Scientist: The target is a cytoplasmic protein from Archaeoglobus, or possibly one domain of it.

Its sequence is: MGEKFAIFLFTDEEMCMVHAFLYVKELNEKGIEAKLILEGKATAVPKLYADGKGLVGKWYSVAKENGWIDCTCKACSAVTGSLEAAEKEGLRICSDLNGHVSMEKYVSQGYRIIVL

The starting minibinder, 66 residues long, is: QKIDFNGSKEERIEAMNMMISMMAEFYSHLSKKQLYEKYKKFAKDYFPEEHQETFLSLAKEYLARQ

Folding the sequences together gives this model.
């Protein structure tokens, strides 16, 4: 049975963000379905790193361009001032439950949850 | 780009309080007065009109406890 993962990234600690992008990259390249969900302070990434600069910007751009970012949280993106940037970057914006992403949505589809 | 509130009243209040706390953390460098101006603009920009007063009331209660 093939496991699949939904990775919820909450933190804006740079090394944590970089590893989240690298994990989703590794898993997908090895044929293990993995999706990244931007939450909390990490919803600022499309605003701060759209230019692809720096270590975070590089790996964010790779994850975005390969379609590994499943969505970003609408309410959190509004809080971090990143909603317009997320739209410009072509990211799906999820508002499943009062502006937030439903974790149950992924659990019901058989995803294992990783929270960073 | 209005937030769609589709939960129970209790779930809506919890989501609002969560947003209030997240904004306080994200803008931790601002004074309470400056933060309240952020709450007003946030409500105007992202909340359906019928929920804006509730949000601002919760924000005032939060700031009074800090």
């Amino acid at each position: 049975m093939g496991e699949k993962f939904a990775i919820f990234l909450f933190t804006d600690e740079e090394m944590c963000m970089v590893h989240a992008f690298l994990y989703v990259k590794e898993l997908n390249e090895k044929g293990i379905e993995a999706k990244l969900i931007l939450e909390g302070k990490a919803t600022a990434v499309p605003k701060l790193y759209a230019d692809g600069k720096g270590l975070v910007g590089k790996w964010y751009s790779v994850a975005k361009e390969n379609g590994w970012i499943d969505c970003t949280c609408k309410a959190c993106s509004a809080v971090t001032g990143s909603l317009e940037a997320a739209e410009k970057e072509g990211l799906r914006i999820c508002s499943d439950l009062n502006g937030h992403v439903s974790m149950e949505k992924y659990v019901s589809q058989g995803y294992r949850i990783i929270v960073l | 780009q209005k937030i769609d509130f589709n939960g129970s009243k209790e779930e809506r209040i919890e989501a609002m309080n969560m947003m209030i706390s997240m904004m306080a953390e994200f803008y931790s460098h601002l004074s309470k007065k400056q933060l309240y101006e952020k709450y007003k603009k946030f409500a105007k920009d992202y909340f359906p009109e019928e929920h804006q007063e509730t949000f601002l009331s919760l924000a005032k209660e939060y700031l009074a406890r800090q």

Where does it sit on the target?

Colleague: On a helical patch that includes target A75, C76, A78, V79 and T80, and along a target loop from S95 to H100. The structures are computed rather than measured, as is every verdict on whether a change strengthens, weakens or maintains binding.

Scientist: What does R to L at position 12, in the binder's first helix, do?

Colleague: Predicted binding is about the same, so the parent sequence stays. Binder R12 only grazes target N98, and leucine makes no lasting contact. Binder M19 gains contact with target V79, while binder N6 loses hydrogen bonds to the backbone of target D96 and N98.

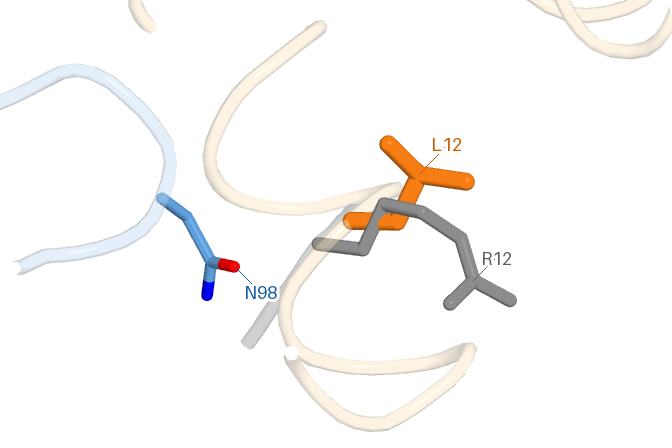
R to L at position 12 near target N98, with the old side chain gray, the new one orange and the target blue. The close-ups each come from a single predicted structure, whose polar contacts are dashed; only those that persist from model to model count as bonds in the text.

Scientist: And K to M at position 2, in the opening loop?

Colleague: That design is inferior by the score. Binder K2 hydrogen-bonds to target K74 through its backbone, which methionine could also do. The variant has no reliable placement, so the cause is unclear.

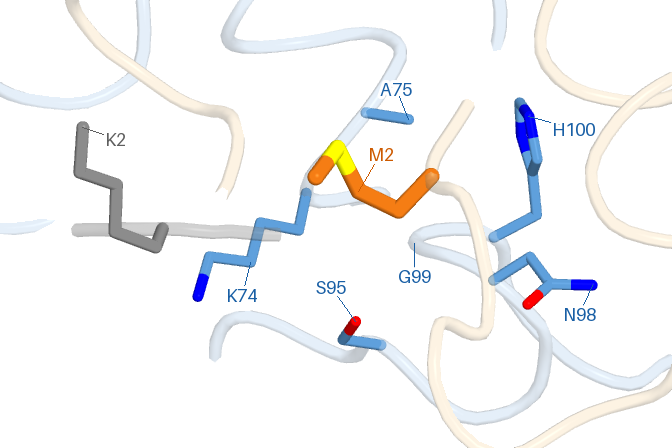
K to M at position 2, overlaid on the parent pose, near target K74, A75 and N98.

Scientist: What about D to T at position 4?

Colleague: It is predicted to bind more weakly. Binder D4 only brushes target S95, N98 and G99, and the variant's pose is uncertain. Aspartate may help shape the binder's loop.

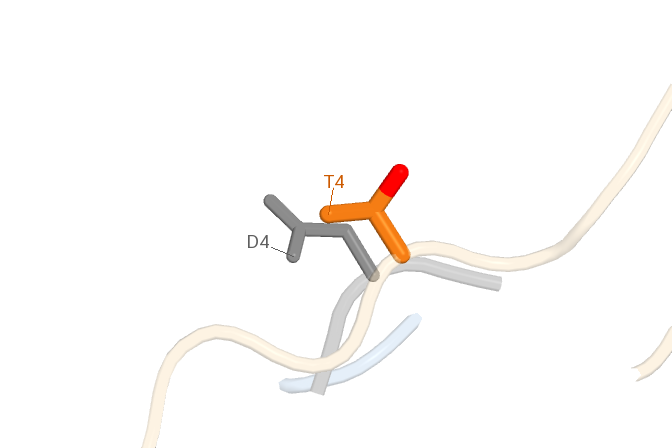
D to T at position 4, with no target residue close enough to show.

Scientist: Suppose A to G at position 15 comes with E to Y at position 25.

Colleague: Weaker binding is predicted. Binder A15 rests against target N98, and binder E25 lightly touches target K41; the new contacts are uncertain. Glycine might loosen the first helix, but neither change can be singled out.

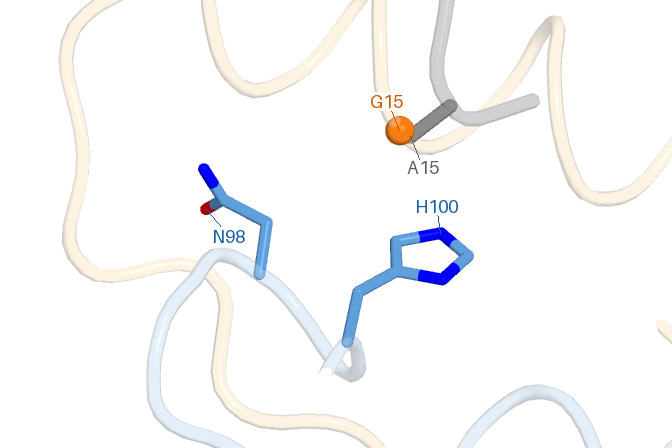
A to G at position 15, with target N98 and H100.

Scientist: How does R to I at position 12 fare?

Colleague: It is about level by the score and is not kept. Isoleucine, like arginine, just grazes target N98. Binder N6 and G7 lose hydrogen bonds to the target loop, at no apparent cost.

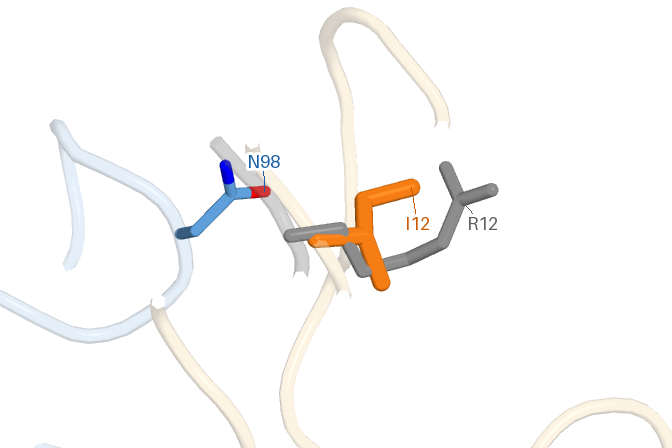
R to I at position 12, beside target N98.

Scientist: What about M to F at position 22 with F to Y at position 26?

Colleague: This design is predicted to bind more tightly and becomes the parent sequence. In the first helix, binder M22 touches target C76 and V79; phenylalanine keeps both and adds G40, K41 and T80. Binder residue 26 meets target T80 either way, and binder N6 loses its bond to target D96. The broad ring at 22 plausibly covers the patch better, though the changes are not separated here.

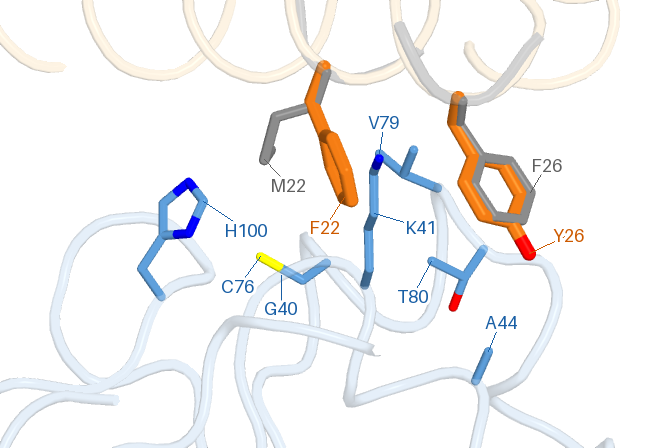
M to F at position 22 and F to Y at position 26, with target G40, K41, C76, V79 and T80.

Scientist: From there, M to R at position 19?

Colleague: Far inferior by the score. Binder M19 lies against target A75, and the arginine variant has no dependable pose. A charge is probably hard to accommodate on this nonpolar surface.

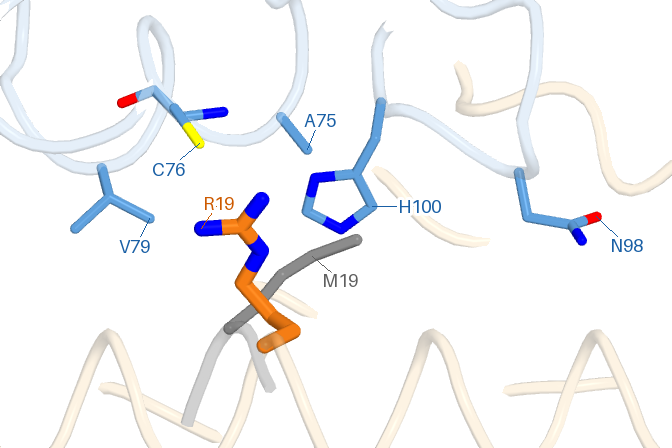
M to R at position 19, near target A75, C76 and V79.

Scientist: And E to K at position 25?

Colleague: It is predicted to bind more weakly. In this parent, binder E25 forms a salt bridge with target K41. Lysine holds no steady contact, presumably because like charges cannot pair, and binder M18 also loses contact with target H100.

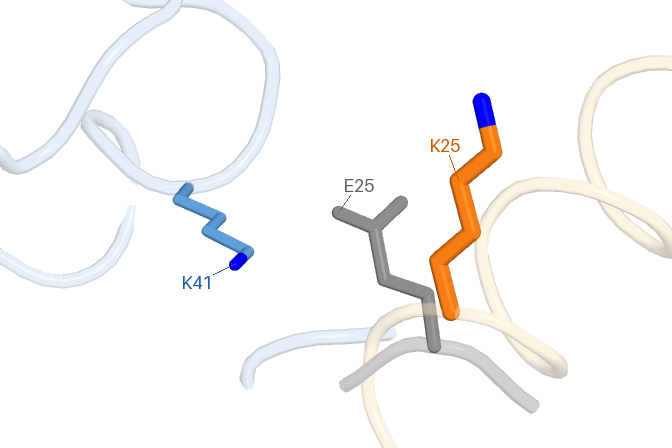
E to K at position 25, with target K41.

Scientist: Take E to R at position 11 together with M to L at position 23.

Colleague: Predicted binding is essentially unchanged, and neither is carried forward. Binder residue 11 skims target N98 with either charge. Leucine at 23 meets target V79 as methionine does, which suggests either nonpolar side chain serves.

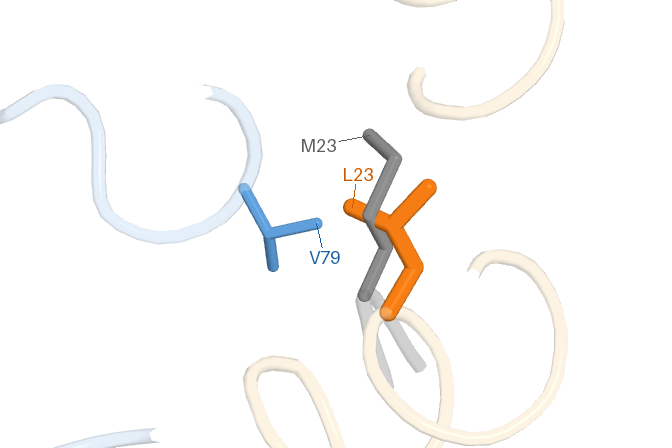
M to L at position 23, with target V79.

Scientist: What of N to Q at position 6 plus Y to D at position 46?

Colleague: The pair is inferior by the score. Binder N6 bonds through its backbone to target N98, while Y46, in the binder's second helix, covers target A78 and L83. The new pose is uncertain. Aspartate seems a poor partner for those nonpolar residues, but either change could be responsible.

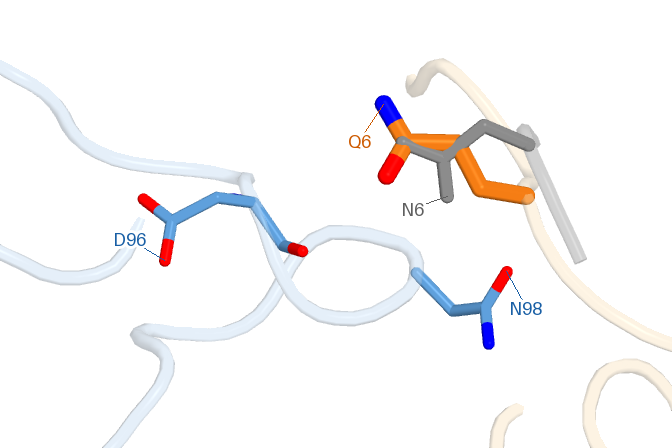
N to Q at position 6, with target D96 and N98.

Scientist: And F to I at position 22?

Colleague: The prediction is weaker binding. Binder F22 spans target G40, K41, C76, V79 and T80, whereas the isoleucine design cannot be placed reliably. A shorter, branched side chain probably lacks the ring's reach.

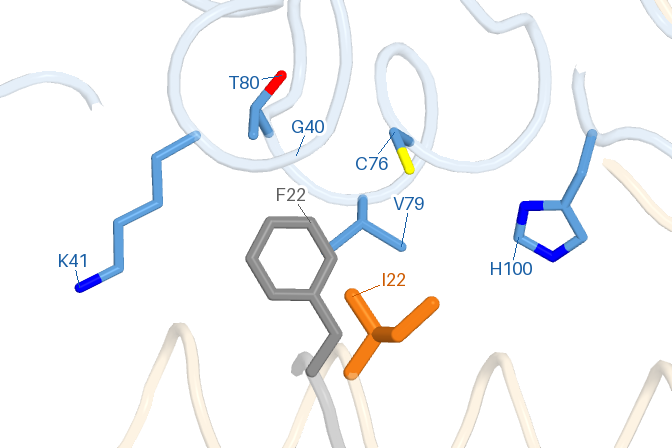
F to I at position 22, among target G40, K41, C76, V79 and T80.

Scientist: What happens with A to S at position 15?

Colleague: It is superior by the score, making it the new parent sequence. Alanine here only brushes target N98 and H100, while serine hydrogen-bonds to the N98 backbone and to H100. Its small hydroxyl appears to suit this polar loop. Binder N6 also regains its bond to target D96, and binder M19 reaches target V79.

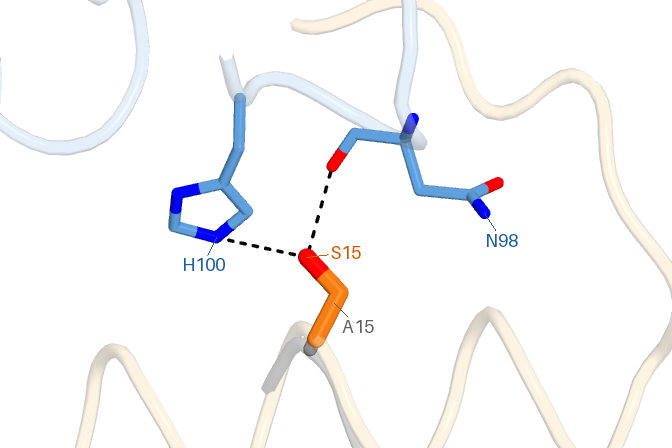
A to S at position 15, with target N98 and H100.

Scientist: How about E to I at position 25?

Colleague: That design is predicted to bind far more weakly. The salt bridge to target K41 disappears, with no stable contact replacing it. Binder F22 loses target K41 and T80, and binder M19 loses target V79, although binder Q1 gains target K74. The lost packing may explain why the drop exceeds lysine's, but the parent sequences differ.

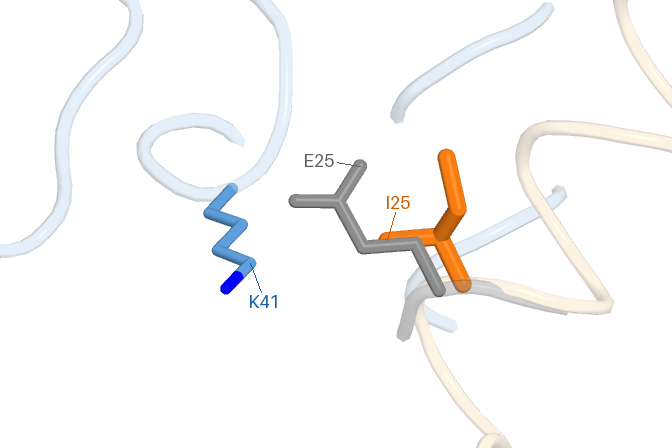
E to I at position 25, beside target K41.

Scientist: And I to V at position 3 with M to R at position 23?

Colleague: Much weaker binding is predicted. Binder I3 sits against target A75 and binder M23 against target V79; no trustworthy pose emerges for the variant. Trimming one nonpolar contact and charging another could both contribute.

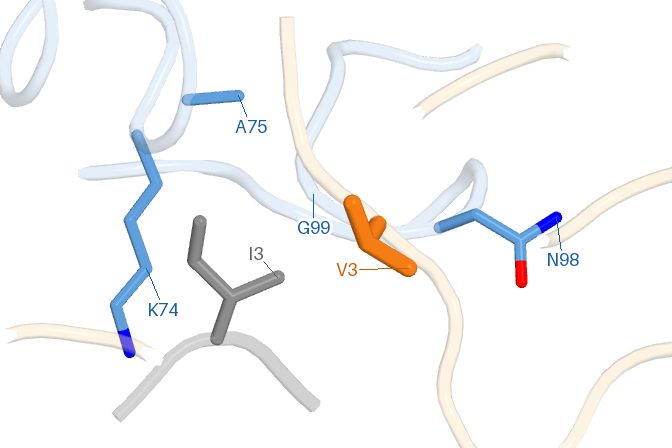
I to V at position 3, overlaid on the parent pose, near target K74, A75, N98 and G99.

Scientist: What does G to L at position 7 do?

Colleague: It is far inferior by the score. Binder G7 makes a backbone hydrogen bond to target N98, and the leucine design's placement is uncertain. The loop may need glycine's small size or its unusual backbone angles.

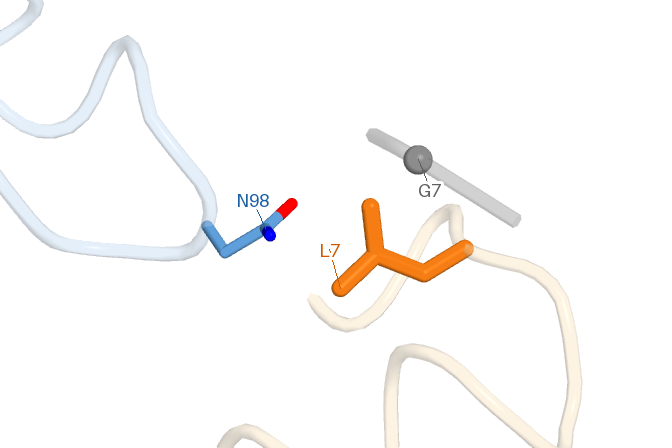
G to L at position 7, near target N98.

Scientist: And K to F at position 38, in the second helix?

Colleague: This design is predicted to bind far more tightly, and the change is kept. Neither residue makes steady contact with the target, though binder Y27 now settles against target V79. Phenylalanine may improve the binder's internal packing, but the contacts do not explain so large a gain.

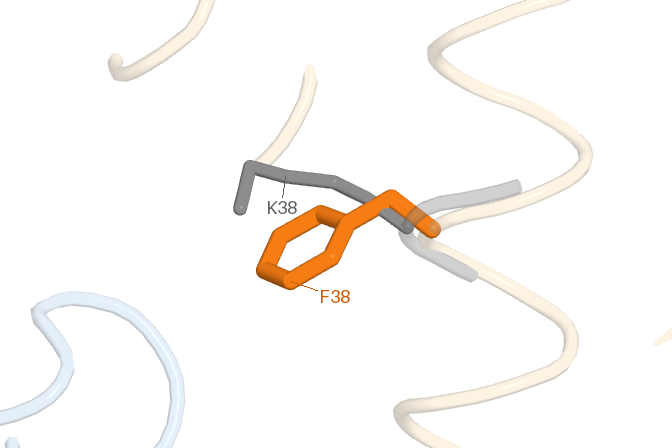
K to F at position 38, with no target residue near enough to show.

Scientist: Which design is best overall?

Colleague: The one combining F22, Y26, S15 and F38. It has a confidently modelled interface and is predicted to bind far more tightly than the start.

Its sequence is: QKIDFNGSKEERIESMNMMISFMAEYYSHLSKKQLYEFYKKFAKDYFPEEHQETFLSLAKEYLARQ

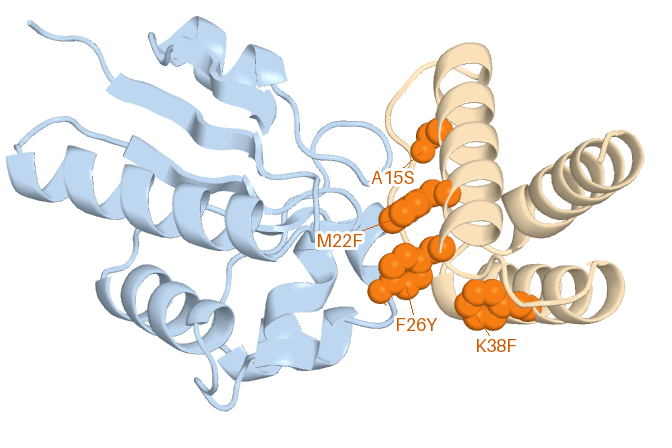
The final complex, with the target pale blue, the binder pale orange and side chains that differ from the start as orange spheres.

Scientist: So what does this target want from a binder?

Colleague: The predictions favor nonpolar cover for its helical patch: binder I3 and M19 on target A75; binder M19, M23, Y27 and F42 around target V79; and binder Y46 on target A78 and L83. They favor aromatic rings at binder 22 and 26, reaching target K41 and T80, and glutamate at 25 to pair with that lysine.

At the target loop, they favor hydrogen bonds from small residues: binder G7 to target N98, and binder S15 to target N98 and H100. Away from the interface, they prefer phenylalanine to lysine at binder 38.

On the binder, they argue against arginine at 19, isoleucine at 22, losing the acid at 25, bulk at 7, and the replacements tried at 2 and 4. Charges at 23 and 46 also look best avoided, though that evidence comes only from paired changes.